A minibinder for a bacterial DUF4375 domain-containing protein

The target was a bacterial DUF4375 domain-containing protein, or one domain of it: MLSTSIDEAQDFYTPQTITARELGDGLAQLVWESFSDFFTTEDEEFLLPQINVFSEDEQSSGRTSEEALIFFMWAYTRGAQMAFLGQVPDERLRTGLDALHQAVFEDMMEHGTPESQLPTFERRVINRYAEYHKAATESDHRLGEVASRRLIGREISDSLSSALSERAIAIVNPLKDFLDGIKLIDS

The starting design was a helical minibinder of 86 residues: GALRILAELVGQSKSSDFSAFFIYMAKRLDRNPDLSPEEKEEIAEALREAFLAGQGNYKKWLKKRVEVVRLVEENRFDEIVAVLRR

A model of the two together, with the target as the first chain:
């Protein structure tokens, strides 16, 4: 009898050690992939009528895209926090999360975001992280509602709320468990 | 080493979260003392079947993964095979 999927998953188990910088860079890459997958996958069912996601207009559609980016930044930050808070020195995790944020900010500038706008974006990130954390402690459903309101700036969309909740469910705990077996060292 | 971990995760594009999900499932099955080896194997076989059947339909696969993660978090492992084979 051939081995099971459990054995195959264990064969793919990762080496035990990464630096805080490597964590941050890797998380940033995953943020962008989730962001891209989300708009590619969900766009045709509900996003286009409610969000002008593919517009080059930096006013309304840029804000919606930024809110989606922040949502995924939060999800990957949350998974990393669940894996490492209380397991490594706080400064080491903070270095990794700072690297995540720095990598996202650098990518934003490379794609046209003026550096003068980054302090405002960073303040928004801080505010959204607090908001999403609070919502998530209430329920996955509440998280999706709060995030949906931020993406479209008005009444909560049930289908967008569900899509965002589903994305967070598929990211946070699986990422936490993936990272749980990894030793995080200084960069 | 650590870059290879991140590269494998990233290099599987639409499946970058597949590796994390499969590792999550492996750890949660391994940690559950109430499952026999045969039950763990059946869940693993159903995971492989659902993954292969779900290629090209990301949304259907995402919905199955979401249901499975909820069942694992609620300790309802006996319902997982049915979800995967639906």
């Amino acid at each position: 009898m051939l081995s099971t999927s459990i054995d195959e998953a264990q064969d793919f188990y990762t080496p035990q050690t990464i630096t805080a910088r490597e964590l941050g860079d890797g998380l940033a890459q995953l943020v962008w992939e989730s962001f891209s997958d989300f708009f590619t996958t969900e766009d045709e069912e509900f996003l286009l009528p409610q969000i002008n996601v593919f517009s080059e207009d930096e006013q309304s559609s840029g804000r919606t895209s930024e809110e989606a980016l922040i949502f995924f930044m939060w999800a990957y930050t949350r998974g990393a926090q669940m894996a490492f808070l209380g397991q490594v020195p706080d400064e080491r995790l903070r270095t990794g999360l700072d690297a995540l944020h720095q990598a996202v900010f650098e990518d934003m500038m490379e794609h046209g975001t003026p550096e003068s706008q980054l302090p405002t974006f960073e303040r928004r990130v801080i505010n959204r992280y607090a908001e999403y954390h609070k919502a998530a402690t209430e329920s996955d459903h509440r998280l999706g509602e709060v995030a949906s309101r931020r993406l479209i700036g008005r009444e909560i969309s049930d289908s967008l709320s569900s899509a965002l909740s589903e994305r967070a469910i598929a990211i946070v705990n699986p990422l936490k468990d993936f990272l749980d077996g990894i030793k995080l060292i200084d960069s | 080493g650590a870059l290879r971990i991140l590269a494998e995760l990233v290099g599987q594009s639409k499946s970058s979260d597949f590796s994390a999900f499969f590792i999550y499932m492996a750890k949660r099955l391994d940690r559950n003392p109430d499952l026999s080896p045969e039950e763990k194997e059946e869940i693993a076989e159903a995971l492989r079947e659902a993954f292969l059947a779900g290629q090209g339909n990301y949304k259907k696969w995402l919905k199955k993964r979401v249901e499975v993660v909820r069942l694992v978090e609620e300790n309802r492992f006996d319902e997982i095979v049915a979800v995967l084979r639906r």

The site on the target was largely helical. It combined nonpolar residues, including F12, L30, P174 and F178, with acidic ones, including E33, D37 and D177. Every structure and binding outcome described here was computed rather than measured.

The first round combined A26->L and R28->E in the binder's second helix with K59->L in its fourth, and the complex was predicted to form less readily. Neither this variant nor the start could be placed reliably on the target, so no contact explained the loss.

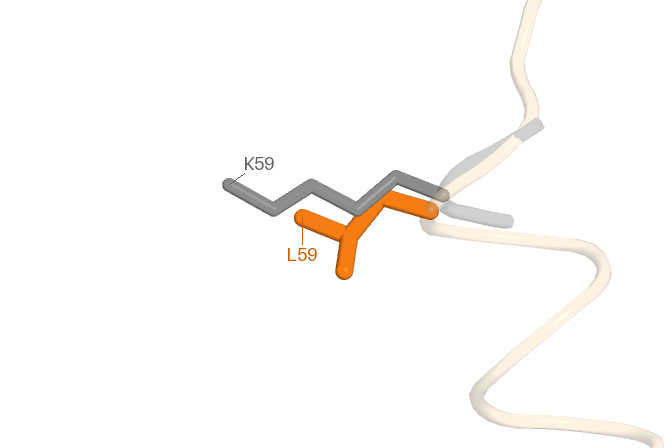
K59->L, with the old binder laid onto the new pose, the old side chain gray and the new orange; target residues, blue in close-ups, are too distant to appear. Dashes in these pictures mark polar contacts in a single prediction; the description keeps to bonds found in a majority of the models.

With V66->K, in the fourth helix, the binder seemed in the prediction to bind less strongly than the start. A nonpolar side chain had become a charged one, but the binding mode remained uncertain.

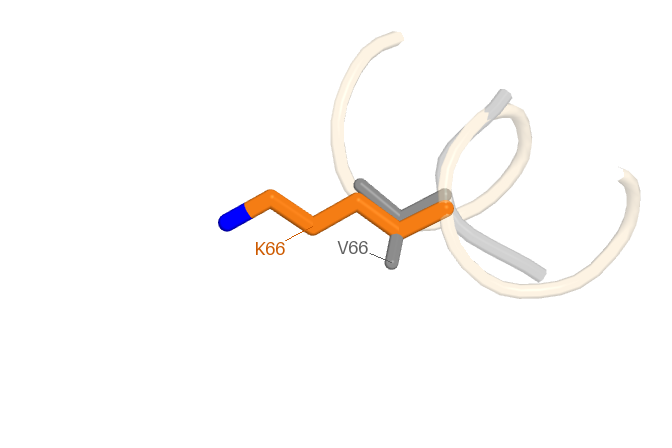
V66->K, with the old binder overlaid on the new pose and no target residue nearby.

The variant carrying R28->K and R31->N in the second helix and R48->S in the third lost predicted affinity. Its placement was too doubtful to trace the loss to any of the arginines.

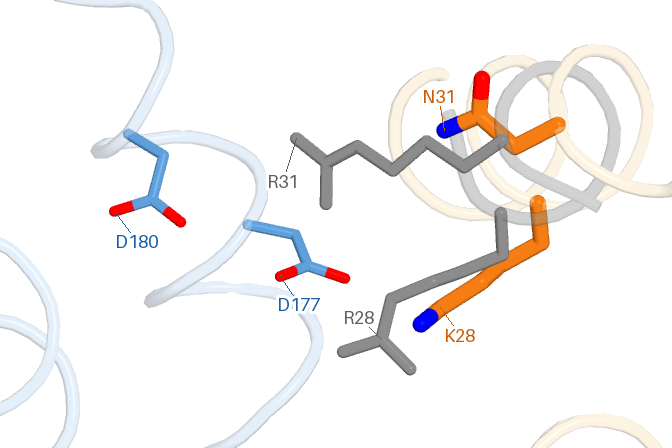
R28->K and R31->N, with target D177 and D180.

Once K27->H was introduced into the second helix, the modelled interaction weakened. Again there was no dependable interface to interpret.

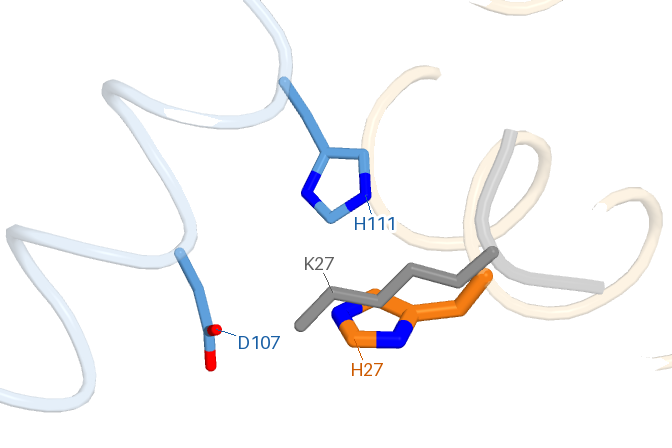
K27->H in overlay, with target D107 and H111.

The L6->V variant, with a shorter side chain in the first helix, was predicted to perform worse. It too lacked a settled position, and the start remained the running best.

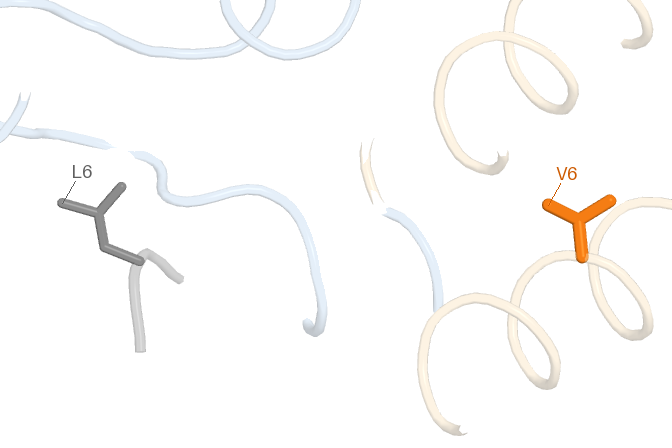
L6->V in overlay, with no target residue in range.

When the binder underwent D17->T and I23->V in the second helix and Y58->R in the fourth, the complex was predicted to form far more readily. A credible binding mode now appeared. V23 rested against target F12 and F178, R58 formed a salt bridge with target D37, and T17 grazed target L30, E33, S34 and Y76. Removing a carboxylate near target E33 may have relieved repulsion, although no substitution was tested alone. All three were carried forward.

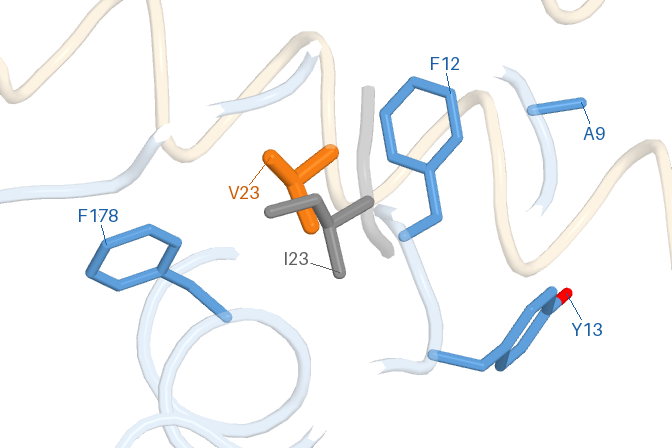
I23->V, with target A9, F12, Y13 and F178.

The variant with L3->R, R28->E and K59->R was computed to bind far less strongly than the running best. In the first helix, L3 had lain against target A9 and F12, whereas arginine only brushed target F12 and Y13. R28 had paired with target D177, and glutamate put a like charge beside it. R59 kept the lysine's salt bridge to target E42 and added one to E45. The lost packing and the repulsion plausibly outweighed that gain, in unknown shares.

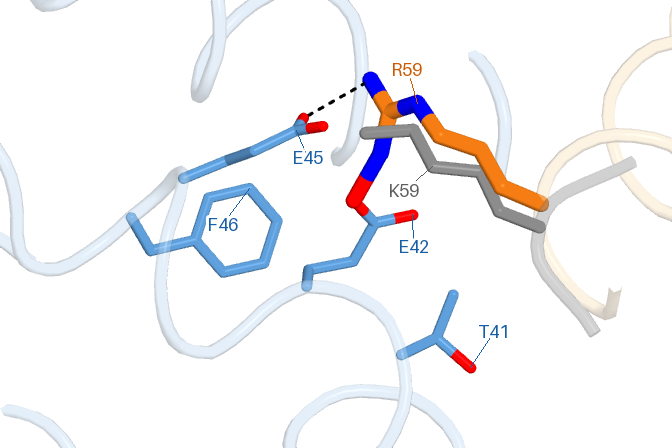
K59->R, with target T41, E42, E45 and F46.

The A20->V variant gained predicted affinity and became the running best. Alanine in the second helix had reached only target F178, while valine also met L30 and P174, suggesting a better-filled nonpolar patch. The binder shifted as well, gaining hydrogen bonds from S16 to target Q29 and from the T17 backbone to target E33, while losing contacts that included the K59 salt bridge to target E42.

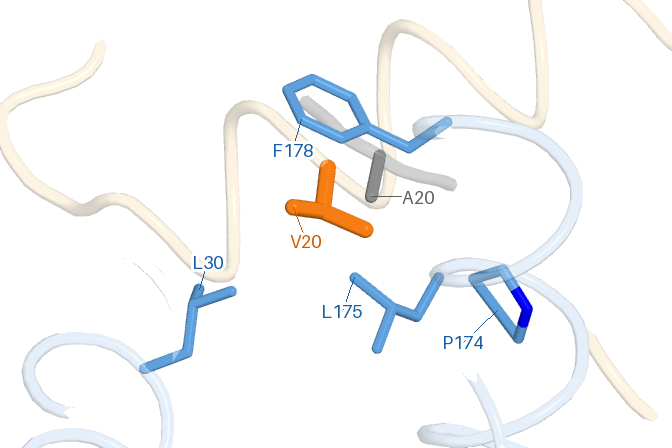
A20->V, with target L30, P174, L175 and F178.

After S15->Y, in the loop before the second helix, the predicted interaction persisted at about the same strength. Serine had hydrogen-bonded to target E33; tyrosine lay against target G26 and made a backbone hydrogen bond with Q29. Neighbouring S16 lost its contacts with target Q29, L30 and E33, perhaps cancelling any benefit. Serine was retained.

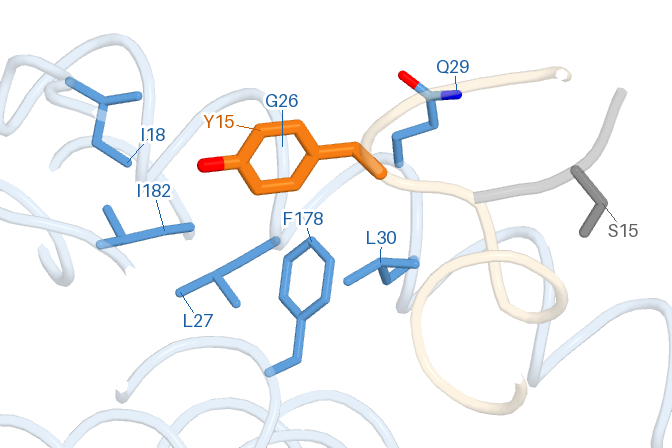
S15->Y in overlay, with target residues including G26, Q29 and L30.

A variant combining L3->E, L6->F and V20->I performed on par with the running best in the prediction and was not kept. E3 gave up the leucine's packing against target E8, A9 and F12, while F6 settled against F12, which L6 had only skimmed. I20 kept the valine's partners and added target L175, but S16 and T17 lost hydrogen bonds. Gains and losses may have balanced.

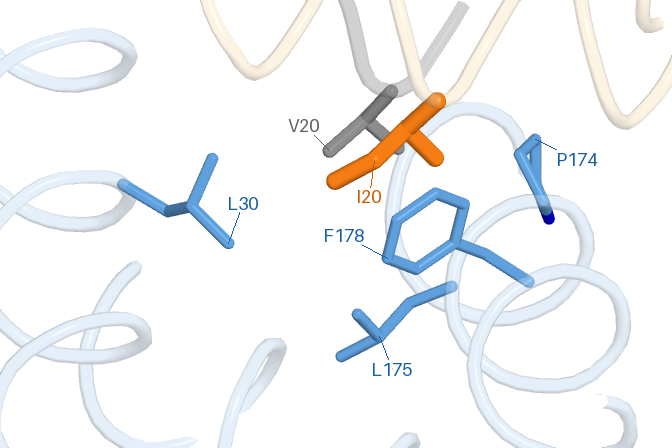
V20->I, with target L30, P174, L175 and F178.

The effect of F18->D, in the second helix, was improved predicted engagement, and the substitution was carried forward. Phenylalanine had made no consistent target contact, and aspartate only grazed target E33, a like charge, so local contacts did not explain the gain. New packing in the first helix, of A7 against target E8 and V10 against target I6, may have contributed.

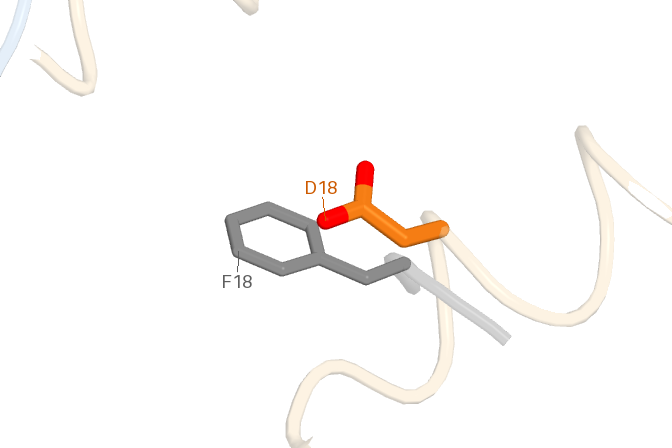
F18->D, with no target residue close enough to draw.

The L62->E variant was predicted to perform far worse than the running best. Leucine in the fourth helix had rested against target D37 and T41, whereas glutamate made only glancing contact with target G112. The binder shifted, losing the hydrogen bonds from S15 to target E33 and from S16 to target Q29. A carboxylate was probably a poor replacement for nonpolar packing beside an acidic residue.

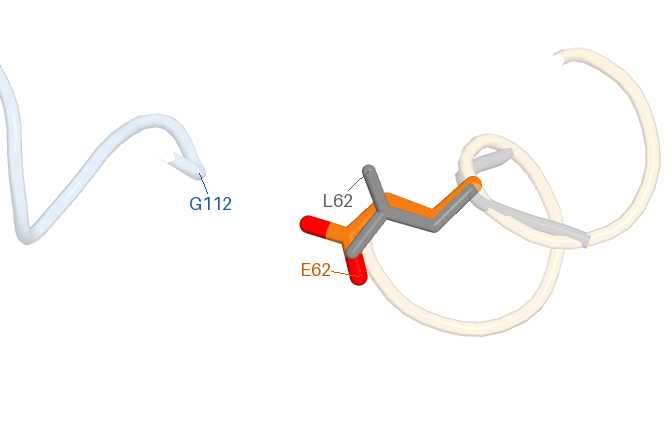
L62->E in overlay, with target G112.

With S16->R, early in the second helix, the complex was expected to form about as readily. Arginine preserved the hydrogen bond to target Q29 and the backbone bond with E33, and exchanged packing against target L30 for M1 and Q29. Those shared bonds may have mattered more than side-chain size. The running best was unchanged.

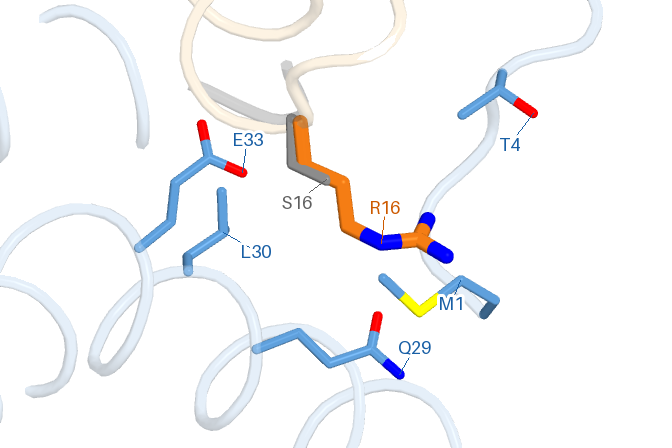
S16->R, with target M1, T4, Q29, L30 and E33.

The R58->A variant seemed, as modelled, to bind about as strongly as the running best. The salt bridge to target D37 vanished, and alanine scarcely reached target D37 and T41. That bridge thus appeared dispensable, possibly because K59 regained its pairing with target E42. Arginine stayed in the design.

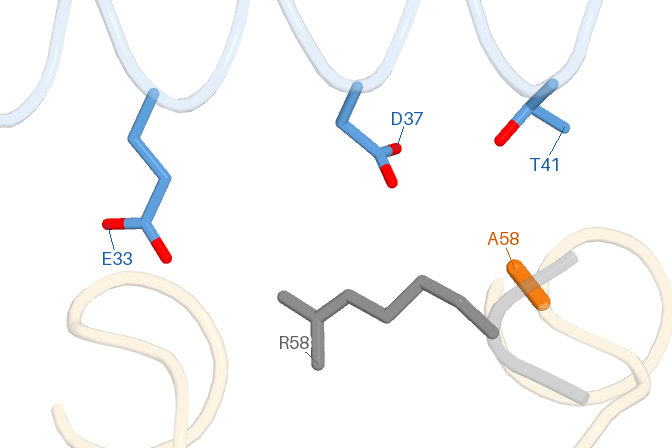
R58->A, with target E33, D37 and T41.

The G11->F variant roughly kept its predicted affinity and was not adopted. Glycine in the first helix had lightly touched target I6, and the phenylalanine ring found no stable partner. The packing of A7 against target E8 and V10 against target I6 disappeared at little cost, casting doubt on it as the reason for the gain with F18->D.

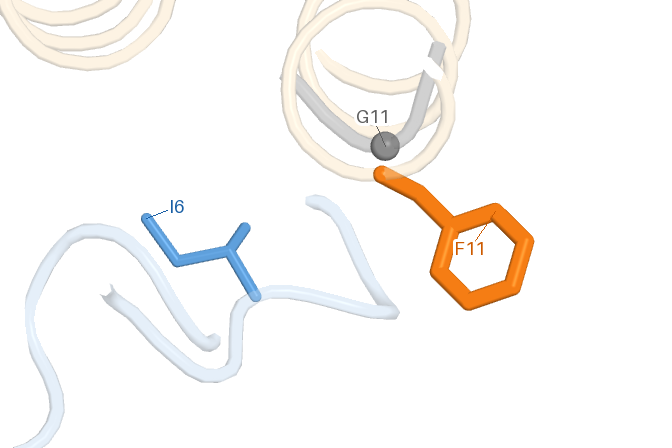
G11->F, with target I6.

The best design overall carried D17->T, F18->D, A20->V, I23->V and Y58->R, and was predicted to bind far better than the start: GALRILAELVGQSKSSTDSVFFVYMAKRLDRNPDLSPEEKEEIAEALREAFLAGQGNRKKWLKKRVEVVRLVEENRFDEIVAVLRR

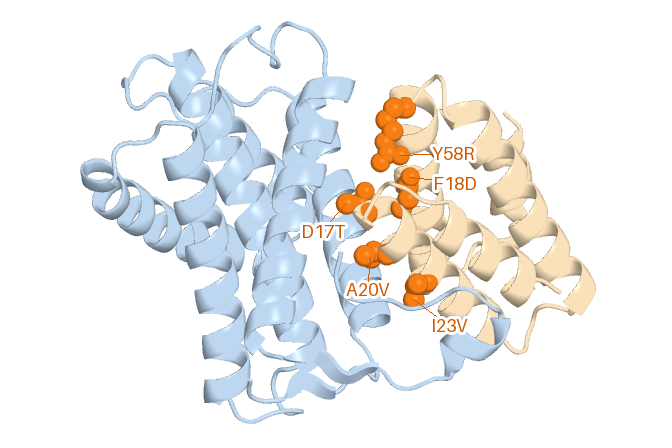
The final complex, with the target pale blue, the binder pale orange and the side chains changed from the start as orange spheres.

The predictions favored a binder whose second helix brought nonpolar side chains to the target's nonpolar residues, with V23 against target F12 and F178 and V20 against target L30, P174 and F178. Valine surpassed alanine at binder position 20, while isoleucine was seen only in a neutral combination. Binder L3, L6 and A7 added packing around target F12, and binder L62, V66 and V69 extended the interface along the fourth helix.

Around this core, the predictions favored hydrogen-bonding residues at binder positions 15 to 17, facing target Q29 and E33, and aspartate over phenylalanine at 18. Binder R28 and R31 complemented target D177 and D180, whereas the charge at binder position 58 appeared optional, and added bulk at 11, 15 or 16 brought no clear gain. The clearest thing to avoid was an acidic side chain at binder position 62; an acid at 28 and arginine at 3 were also suspect, though only from substitutions made in combination.